How a nanobody might grip a VapC-family toxin: a question-and-answer tutorial

The target is a VapC-family toxin from a Chloroflexia bacterium, the toxin half of a type II toxin-antitoxin system. The binder is a nanobody, a single antibody domain that meets its target mainly through three loops, CDR1 to CDR3. All structures and binding outcomes below are computed, not measured in a laboratory.

Target sequence: MIRTYLDSGVLIAGSRGTPAAVRSVFDLVPDPGRELVSSAFVRLEVLPKAVHHRRLGEVEFYRWVFARVVAWASLDAALVERAEREALDHGLSATDALHVASAIALGAAELVTTERPTKPIHRATGVAVVAL

Starting nanobody: QVQLQESGGGLVQAGGSLRLSCAASGITLSNNDVAWYRQTPGKQRERIAIILTGGIIKYVDSVKGRFTISRDDAKNTMYLQMNSLIPEDTAVYYCNLMKLYDFGSEHFWGRGTQVTVSS

Backbone model:
Amino acid sequence: MIRTYLDSGVLIAGSRGTPAAVRSVFDLVPDPGRELVSSAFVRLEVLPKAVHHRRLGEVEFYRWVFARVVAWASLDAALVERAEREALDHGLSATDALHVASAIALGAAELVTTERPTKPIHRATGVAVVAL
Amino acid sequence: QVQLQESGGGLVQAGGSLRLSCAASGITLSNNDVAWYRQTPGKQRERIAIILTGGIIKYVDSVKGRFTISRDDAKNTMYLQMNSLIPEDTAVYYCNLMKLYDFGSEHFWGRGTQVTVSS
């Protein structure tokens, strides 16, 4: 089975993106050939805002995904230090660097993103970055 | 306390059918994800069919159209109907229950049942 990390944009696209994006996410999450991994950063990025604005369908979707995550990266000093190195090495934004560092720390075989292949997150080399 | 017990394995000729059962005790199948895995010697277990809570069913390509996973909630039992069997389906088959928490899950396994498909 392939360890798969989904960035926050993928989760958001699965909750309220285009019909094609929603379909892609609903093919990924239940895929018997994959196991999902995630991070405290993804949880922080998507869940509190949806709860605060009472977007119940969105909250149910995130919880549905999160219940099926088999391993979680903590948002701690070590993760931040790895993210800083990824940002330095590849010219990544803080957000992209945190996703990349989390995926690498979890031993993910792939990091799925909504970012087009020309965007900086695809410069990362420690994990295979795949456009949705 | 939690126990999963497979049954229905055995020897069958290519082209034949088998129905595997997995009876659960100490836990309710209906509120959890349930799956069938199989393992051949020297390889990792592979998940071949899954029922998620809410009823989504998925198969790997190698069994799609030939195998059917189902669940009988009244009997707390999961099934795998295996049709059009080929020698490559020879494996130990395991039932699996994934107990869901808010941020993760716990896996429970049966002991496995041998399926052997002869040419």
């Amino acid at each position: 089975m392939i360890r798969t990390y989904l960035d926050s944009g993928v989760l958001i696209a699965g909750s309220r993106g285009t019909p094609a994006a929603v379909r892609s996410v609903f093919d990924l999450v239940p895929d018997p050939g994959r196991e999902l991994v995630s991070s405290a950063f993804v949880r922080l990025e998507v869940l509190p805002k949806a709860v605060h604005h009472r977007r119940l369908g969105e909250v149910e979707f995130y919880r549905w995904v999160f219940a099926r995550v088999v391993a979680w990266a903590s948002l701690d000093a070590a993760l931040v230090e790895r993210a800083e190195r990824e940002a330095l090495d590849h010219g990544l934004s803080a957000t992209d660097a945190l996703h990349v560092a989390s995926a690498i720390a979890l031993g993910a075989a792939e990091l799925v993103t909504t970012e087009r292949p020309t965007k900086p997150i695809h410069r990362a080399t420690g994990v295979a970055v795949v456009a949705l | 306390q939690v126990q999963l017990q497979e049954s229905g394995g055995g020897l069958v000729q290519a082209g034949g059918s088998l129905r595997l059962s997995c009876a659960a005790s100490g836990i309710t199948l209906s509120n959890n994800d349930v799956a069938w895995y199989r393992q051949t010697p020297g390889k990792q277990r592979e998940r071949i069919a899954i029922i998620l809570t809410g009823g989504i069913i998925k198969y790997v390509d190698s069994v799609k159209g030939r195998f059917t996973i189902s669940r009988d909630d009244a009997k707390n039992t999961m099934y795998l109907q295996m049709n059009s069997l080929i020698p490559e389906d020879t494996a130990v088959y395991y039932c699996n229950l994934m107990k869901l928490y808010d941020f993760g899950s716990e896996h429970f396994w049966g002991r496995g049942t041998q399926v052997t498909v002869s040419s």

Residues are numbered sequentially along each chain shown.

The site on the target combines helix residues (Arg43, Leu47, Arg63, Trp64, Phe66, Ala67, Arg68) with a strand residue, Arg34, and loop residues around Pro30 to Gly33 and Val69 to Trp72. It is greasy in places and rich in positive charge. In the starting model, binder Asp33 forms a salt bridge with target Arg68, binder Phe103 sits among Arg43, Leu47, Phe66 and Trp72, and binder Arg47 reaches the loop near Pro32. Each mutant below is compared with the parent sequence, the best design so far.

Q: Do Leu52→Trp and Lys58→Arg, both in CDR2, help or hurt? Leu52 packs against target Pro30, Trp64 and Arg68; Lys58 pairs with target Asp27 and lies against Pro30 and Pro32.

A: They hurt, and the predicted loss is large. The model finds no reliable placement for the mutant, so the parent sequence stays. Arginine keeps the positive charge, so the bulk of tryptophan may be the problem, but the pair is not separated.

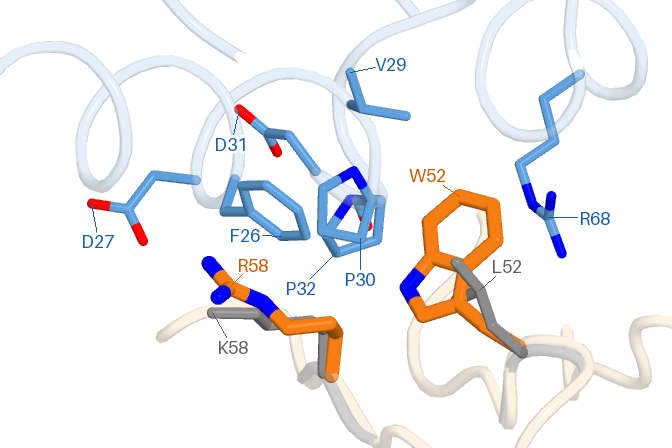
Leu52→Trp and Lys58→Arg, with the mutant laid onto the parent pose, near target Pro30, Pro32 and Arg68; old side chains are gray, new ones orange and target residues blue. Only one of the repeated predictions is pictured each time, with dashes for its possible hydrogen bonds; a bond that most other predictions lack is treated as absent in the text.

Q: Is the interaction with the target likely to be reinforced by Asp102→Glu in CDR3? Asp102 only grazes target Arg63, Phe66 and Ala67.

A: No, it is likely undermined: predicted binding is far worse, and the parent sequence is kept. The binding pose becomes uncertain. The substitution preserves the negative charge and adds a little length, so the contacts do not explain so large a drop.

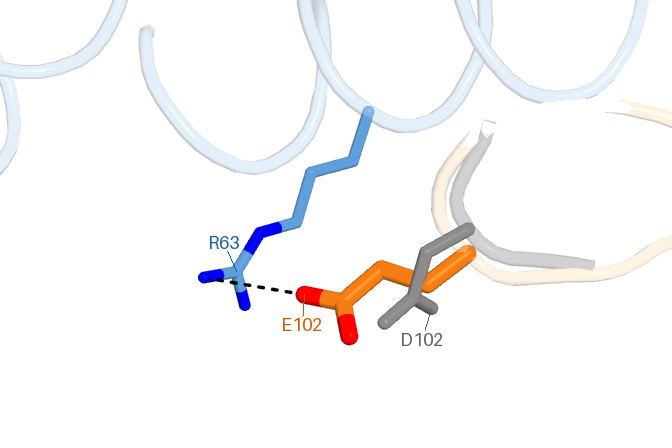
Asp102→Glu beside target Arg63.

Q: Claim: the Met98→Trp mutant is a better binder than the parent sequence. Agree or disagree? Met98, in CDR3, has a slight contact with target Arg68.

A: Disagree; it is predicted to bind far worse, and the parent sequence is unchanged. No dependable pose emerges. A plausible reason is size: tryptophan is much bulkier than methionine and may not fit here.

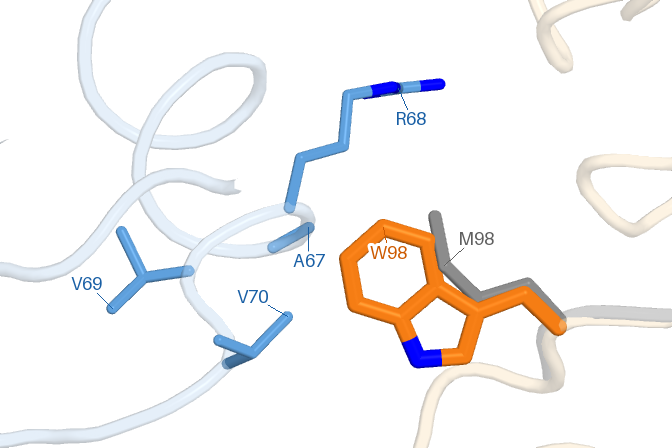
Met98→Trp, with the mutant laid onto the parent pose, near target Ala67, Arg68, Val69 and Val70.

Q: Is Ser105→Ala likely to strengthen binding? Ser105, in CDR3, lightly touches target Ala67 and Val69.

A: No, it probably weakens it, by a large predicted margin, and the parent sequence remains. The model loses confidence in the complex. Alanine removes a polar hydroxyl, which may matter here, though the slight contacts of serine do not show why.

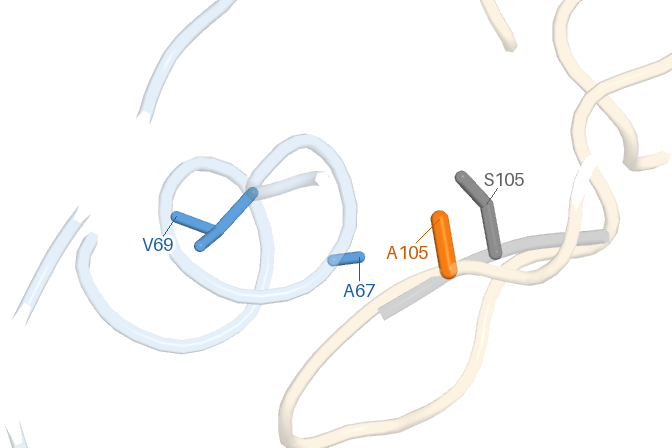
Ser105→Ala beside target Ala67 and Val69.

Q: Do Leu52→Met and Ser105→Asn help or hurt? Leu52 packs on target Pro30, Trp64 and Arg68, while Ser105 makes only light contact with Ala67 and Val69.

A: They help: the mutant is predicted to bind better and becomes the parent sequence. Met52 keeps all three of its predecessor's contacts, and the Asn105 side chain now hydrogen-bonds to the backbone of target Ala67. That new polar contact is a likely contributor, but the two substitutions are not tested apart.

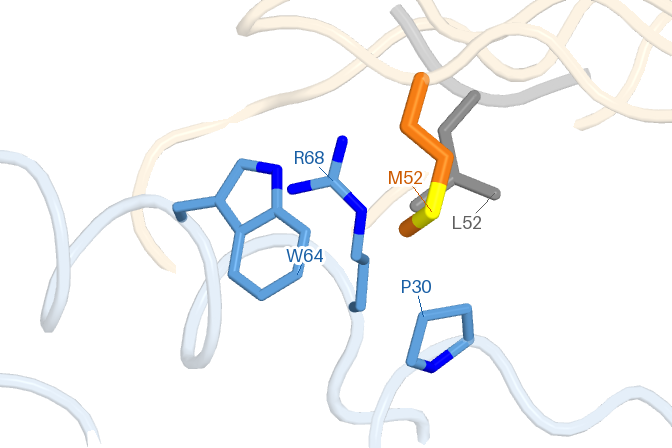
Leu52→Met against target Pro30, Trp64 and Arg68.

Q: Is the interaction likely to be reinforced by Thr53→Ala in CDR2? In the current parent, Thr53 hydrogen-bonds to target Trp64, partly through its backbone, and to target Arg68.

A: Yes, likely reinforced; predicted binding improves, and this mutant is the new parent sequence. Yet Ala53 retains only a faint contact with Arg68. Binder Arg47 shifts its hydrogen bonds and again packs on target Met1, but the contacts do not clearly explain the gain.

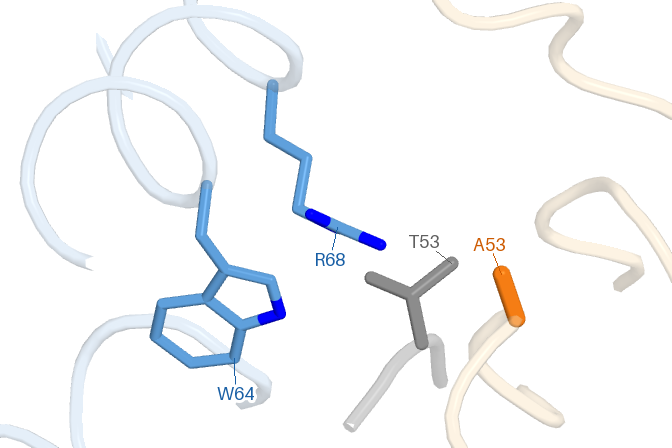
Thr53→Ala beside target Trp64 and Arg68.

Q: Claim: the mutant with Asp102→Glu and His107→Gln is a better binder than the parent sequence. Agree or disagree? Asp102 grazes target Arg63, Phe66 and Ala67; His107, also in CDR3, has no steady target contact.

A: Agree, it is predicted to bind better, and it becomes the parent sequence. Glu102 now packs on Arg63 and forms a salt bridge with it, while Gln107 just reaches Val70. The opposite charges offer a likely reason, but Asp102→Glu alone fared badly in the starting design. The background has since changed and His107→Gln comes along, so the credit stays shared.

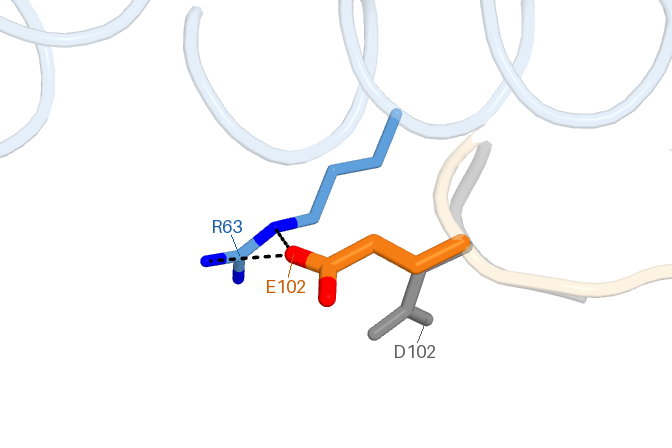
Asp102→Glu beside target Arg63.

Q: Are Asp33→Thr, in CDR1, and Leu100→Phe, in CDR3, likely to strengthen binding? Asp33 forms the salt bridge with target Arg68, and Leu100 packs on Ala67 and Arg68.

A: No, they probably weaken it, with a large predicted loss; the parent sequence stands. The mutant has no trustworthy pose. Threonine has no charge to pair with Arg68, a likely handicap, though the larger Phe100 could also contribute.

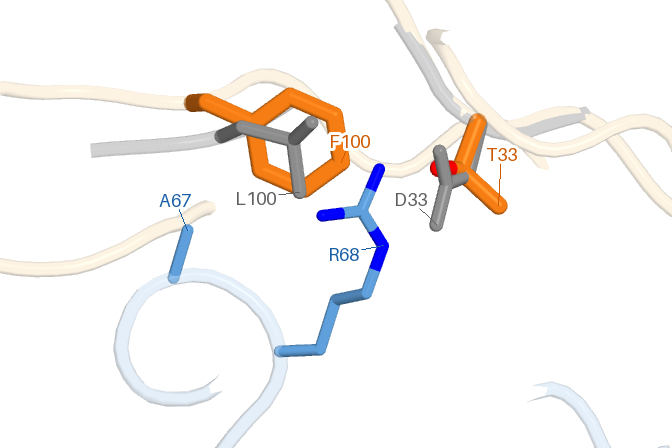
Asp33→Thr and Leu100→Phe, with the mutant laid onto the parent pose, near target Ala67 and Arg68.

Q: Does Tyr101→Leu help or hurt? Tyr101, in CDR3, has only a glancing contact with target Ala67.

A: Neither; predicted binding is about the same, and the parent sequence is retained. Leu101 makes the same glancing contact, while neighboring Phe103 regains packing on target Trp72. With so little contact at position 101, losing the aromatic ring seems to cost little.

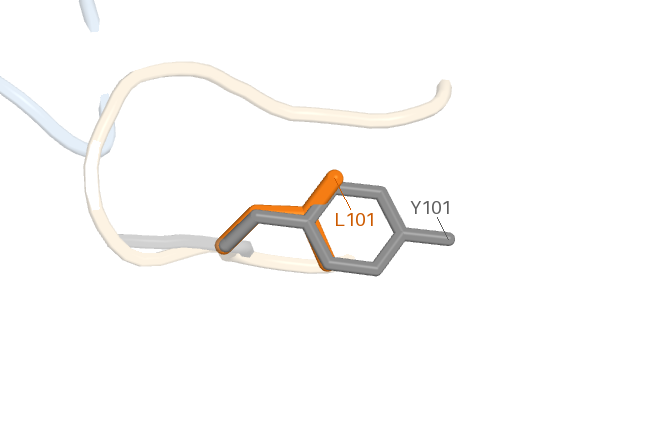
Tyr101→Leu, with no target residue close enough to be drawn.

Q: Is the interaction likely to be reinforced by Glu102→Leu and Asn105→Met? Glu102 holds its salt bridge with target Arg63, and the Asn105 side chain hydrogen-bonds to the backbone of Ala67 and Val69.

A: No, likely undermined, with predicted binding far worse; the parent sequence is not replaced. The model cannot place the mutant reliably. Both substitutions swap polar side chains for greasy ones that cannot make those bonds, but their separate costs are unknown.

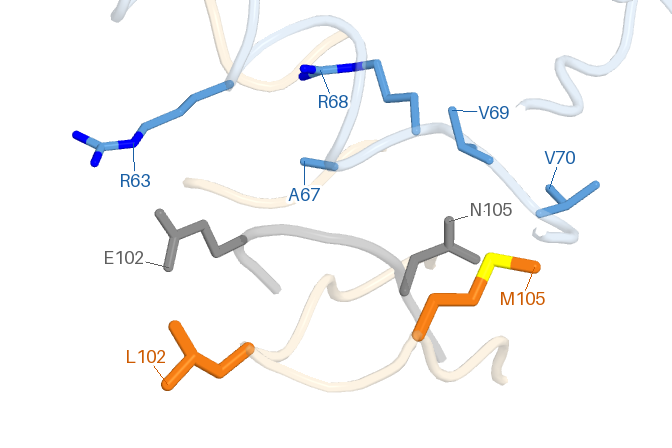
Glu102→Leu and Asn105→Met, with the mutant laid onto the parent pose, near target Arg63, Ala67 and Val69.

Q: Claim: the mutant with Ile50→Tyr and Met52→Ser is a better binder than the parent sequence. Agree or disagree? Ile50, in CDR2, brushes target Pro30; Met52 packs on Pro30, Trp64 and Arg68.

A: Disagree; it is predicted to bind far worse, and the parent sequence holds. The pose is no longer clear. Small, polar serine offers less greasy surface than methionine, which may hurt, but bulky Tyr50 is an equally open suspect.

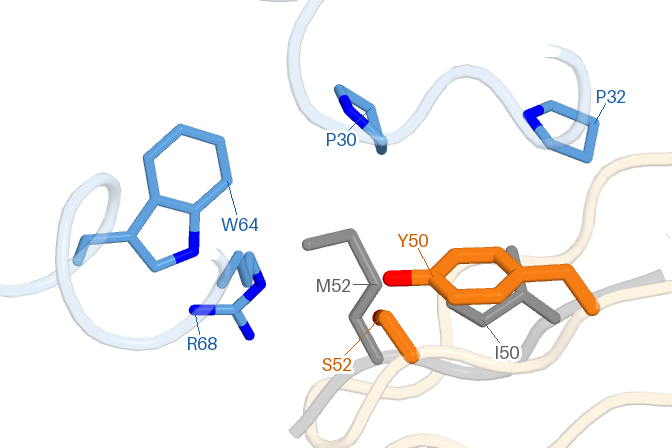
Ile50→Tyr and Met52→Ser near target Pro30, Pro32, Trp64 and Arg68.

Q: Is Asn105→Phe likely to strengthen binding? The Asn105 side chain hydrogen-bonds to the backbone of target Ala67 and Val69.

A: No, it probably weakens it, and the predicted drop is large; the parent sequence carries on. The nanobody takes up a different pose, with Phe105 packed on target Ser15, Val22, Phe26 and Phe61. Phenylalanine cannot replace the side-chain hydrogen bonds and may favor a greasy patch elsewhere.

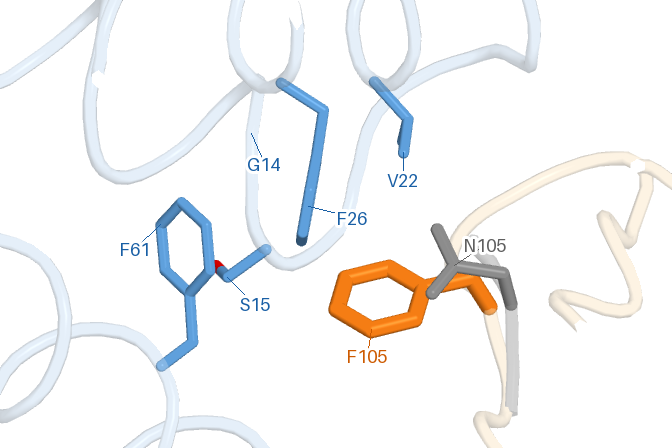
Asn105→Phe, with the old binder laid onto the new pose, near target Ser15, Val22, Phe26 and Phe61.

Q: Do Asn31→Thr, in CDR1, and Ile57→Thr, in CDR2, help or hurt? Neither original residue has a steady contact with the target.

A: Neither; predicted binding is about equal, and the parent sequence is kept. The two threonines also lack steady contacts, which fits the flat result.

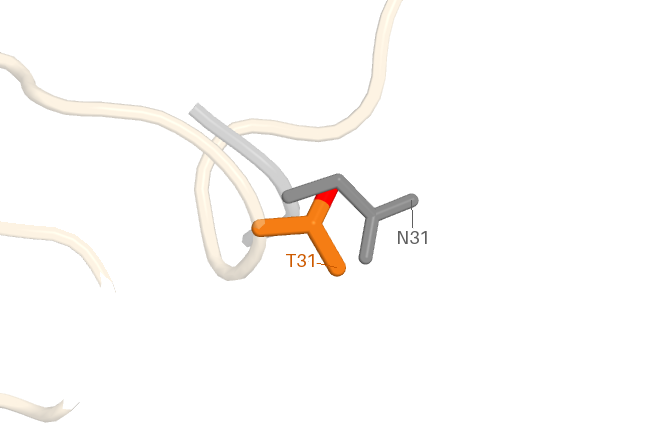
Asn31→Thr, with no target residue close enough to be drawn.

Q: Is the interaction likely to be reinforced by Asp33→Gly? Asp33 makes the salt bridge with target Arg68.

A: No, likely undermined, and by a wide predicted margin; the parent sequence stays in place. No firm pose is found. Glycine has no side chain to pair with Arg68, and since this is the only substitution, the loss belongs to position 33.

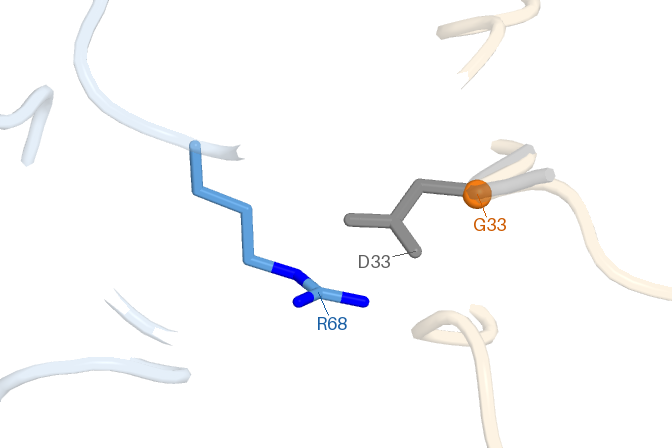
Asp33→Gly, with the mutant laid onto the parent pose, beside target Arg68.

Q: Claim: the mutant with Phe103→Arg and Asn105→Ser is a better binder than the parent sequence. Agree or disagree? Phe103 packs on target Arg43, Leu47 and Phe66, and its backbone hydrogen-bonds to Trp72; Asn105 bonds to the backbone of Ala67 and Val69.

A: Disagree; predicted binding is far worse, and the parent sequence survives. The complex is poorly defined. Arg103 would bring positive charge close to target Arg43, a likely clash of like charges, although the change at 105 may also play a part.

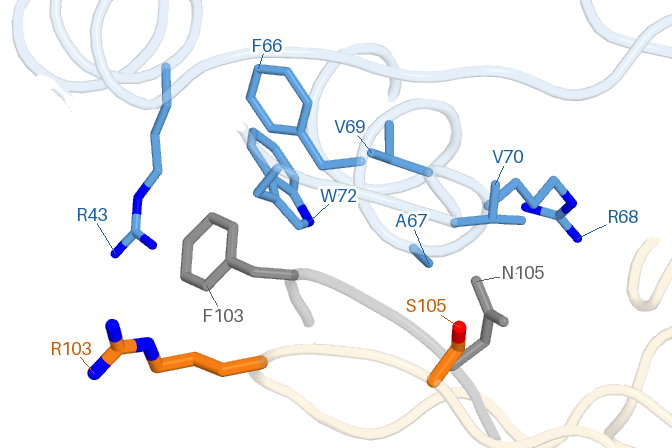
Phe103→Arg and Asn105→Ser, with the mutant laid onto the parent pose, near target Arg43, Phe66, Ala67 and Val69.

Q: Are Leu100→Thr and Phe103→Leu likely to strengthen binding? Leu100 packs on target Ala67 and Arg68; Phe103 fills the space by Arg43, Leu47 and Phe66.

A: No, they probably weaken it, with another large predicted loss, and the parent sequence is untouched. The model gives no convincing pose. Both new side chains are smaller, so lost packing is a reasonable guess, but the pair cannot be divided.

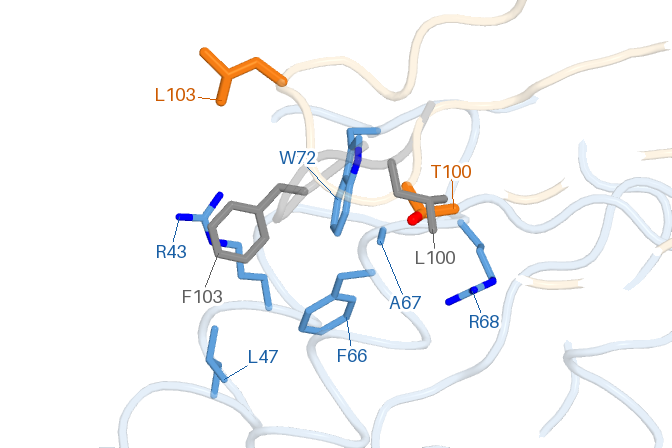
Leu100→Thr and Phe103→Leu, with the mutant laid onto the parent pose, near target Leu47, Phe66, Ala67 and Arg68.

Q: Do Asp33→Trp and Tyr101→Val help or hurt? Asp33 pairs with target Arg68, and Tyr101 skims Ala67.

A: They hurt, with predicted binding far worse, so the parent sequence is again retained. The pose is unresolved. Tryptophan is large and uncharged, so it cannot keep the salt bridge; how much Val101 adds is unknown.

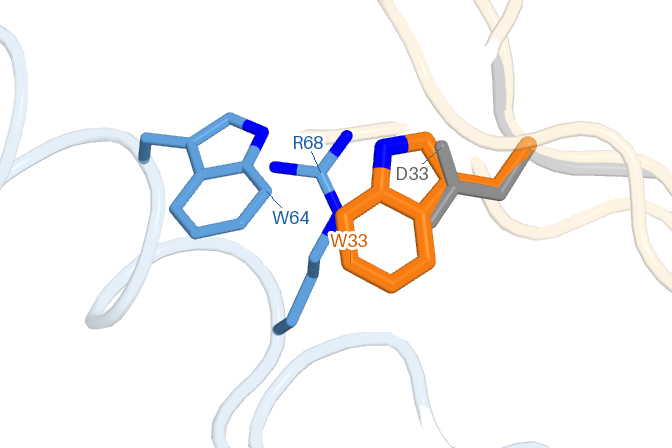
Asp33→Trp, with the mutant laid onto the parent pose, near target Trp64 and Arg68.

The overall best is therefore the mutant that introduced Glu102 and Gln107, which also carries Met52, Ala53 and Asn105. It is predicted to bind far better than the starting nanobody.

Best design: QVQLQESGGGLVQAGGSLRLSCAASGITLSNNDVAWYRQTPGKQRERIAIIMAGGIIKYVDSVKGRFTISRDDAKNTMYLQMNSLIPEDTAVYYCNLMKLYEFGNEQFWGRGTQVTVSS

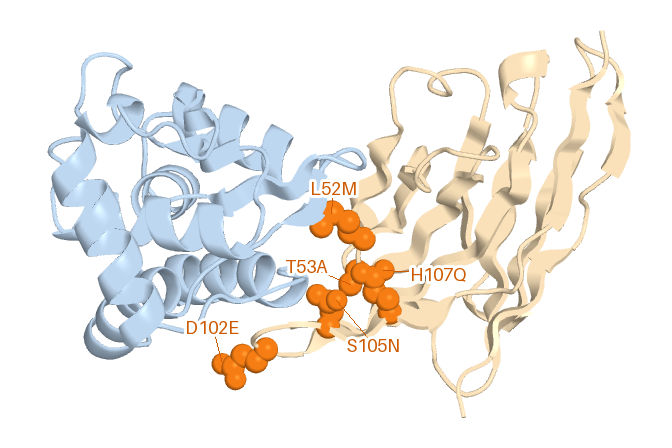
The whole final complex, with the target pale blue, the binder pale orange and the side chains that differ from the start shown as orange spheres.

What does this target want from a binder? The predictions favor an acidic residue at binder position 33, facing target Arg68. Glycine alone is costly there, and threonine and tryptophan also fail, each with a partner. At 102, glutamate can pair with target Arg63, but its benefit appears only in the later background, alongside Gln107.

Position 105 favors asparagine, whose side chain can bond to the target's backbone. Serine serves in the starting design, but alanine and phenylalanine each do badly alone.

The greasy contacts favor a flexible, medium-sized side chain at 52 (leucine or methionine), leucine at 100 and phenylalanine at 103. The alternatives tried there fail only in pairs, so those preferences are less certain. Tryptophan at 98 is best avoided. Alanine is favored over threonine at 53, for reasons the contacts leave open.

Binder Arg47, Lys58 and Val60 also support the interface around target Pro32, but no substitution tests any of them alone. Positions 31 and 57 tolerate threonine, and 101 tolerates leucine, so changes there seem to offer little. Overall, the predictions favor matching the target's arginines with acids, keeping the greasy contacts well filled, and avoiding oversized or charge-removing substitutions at the core.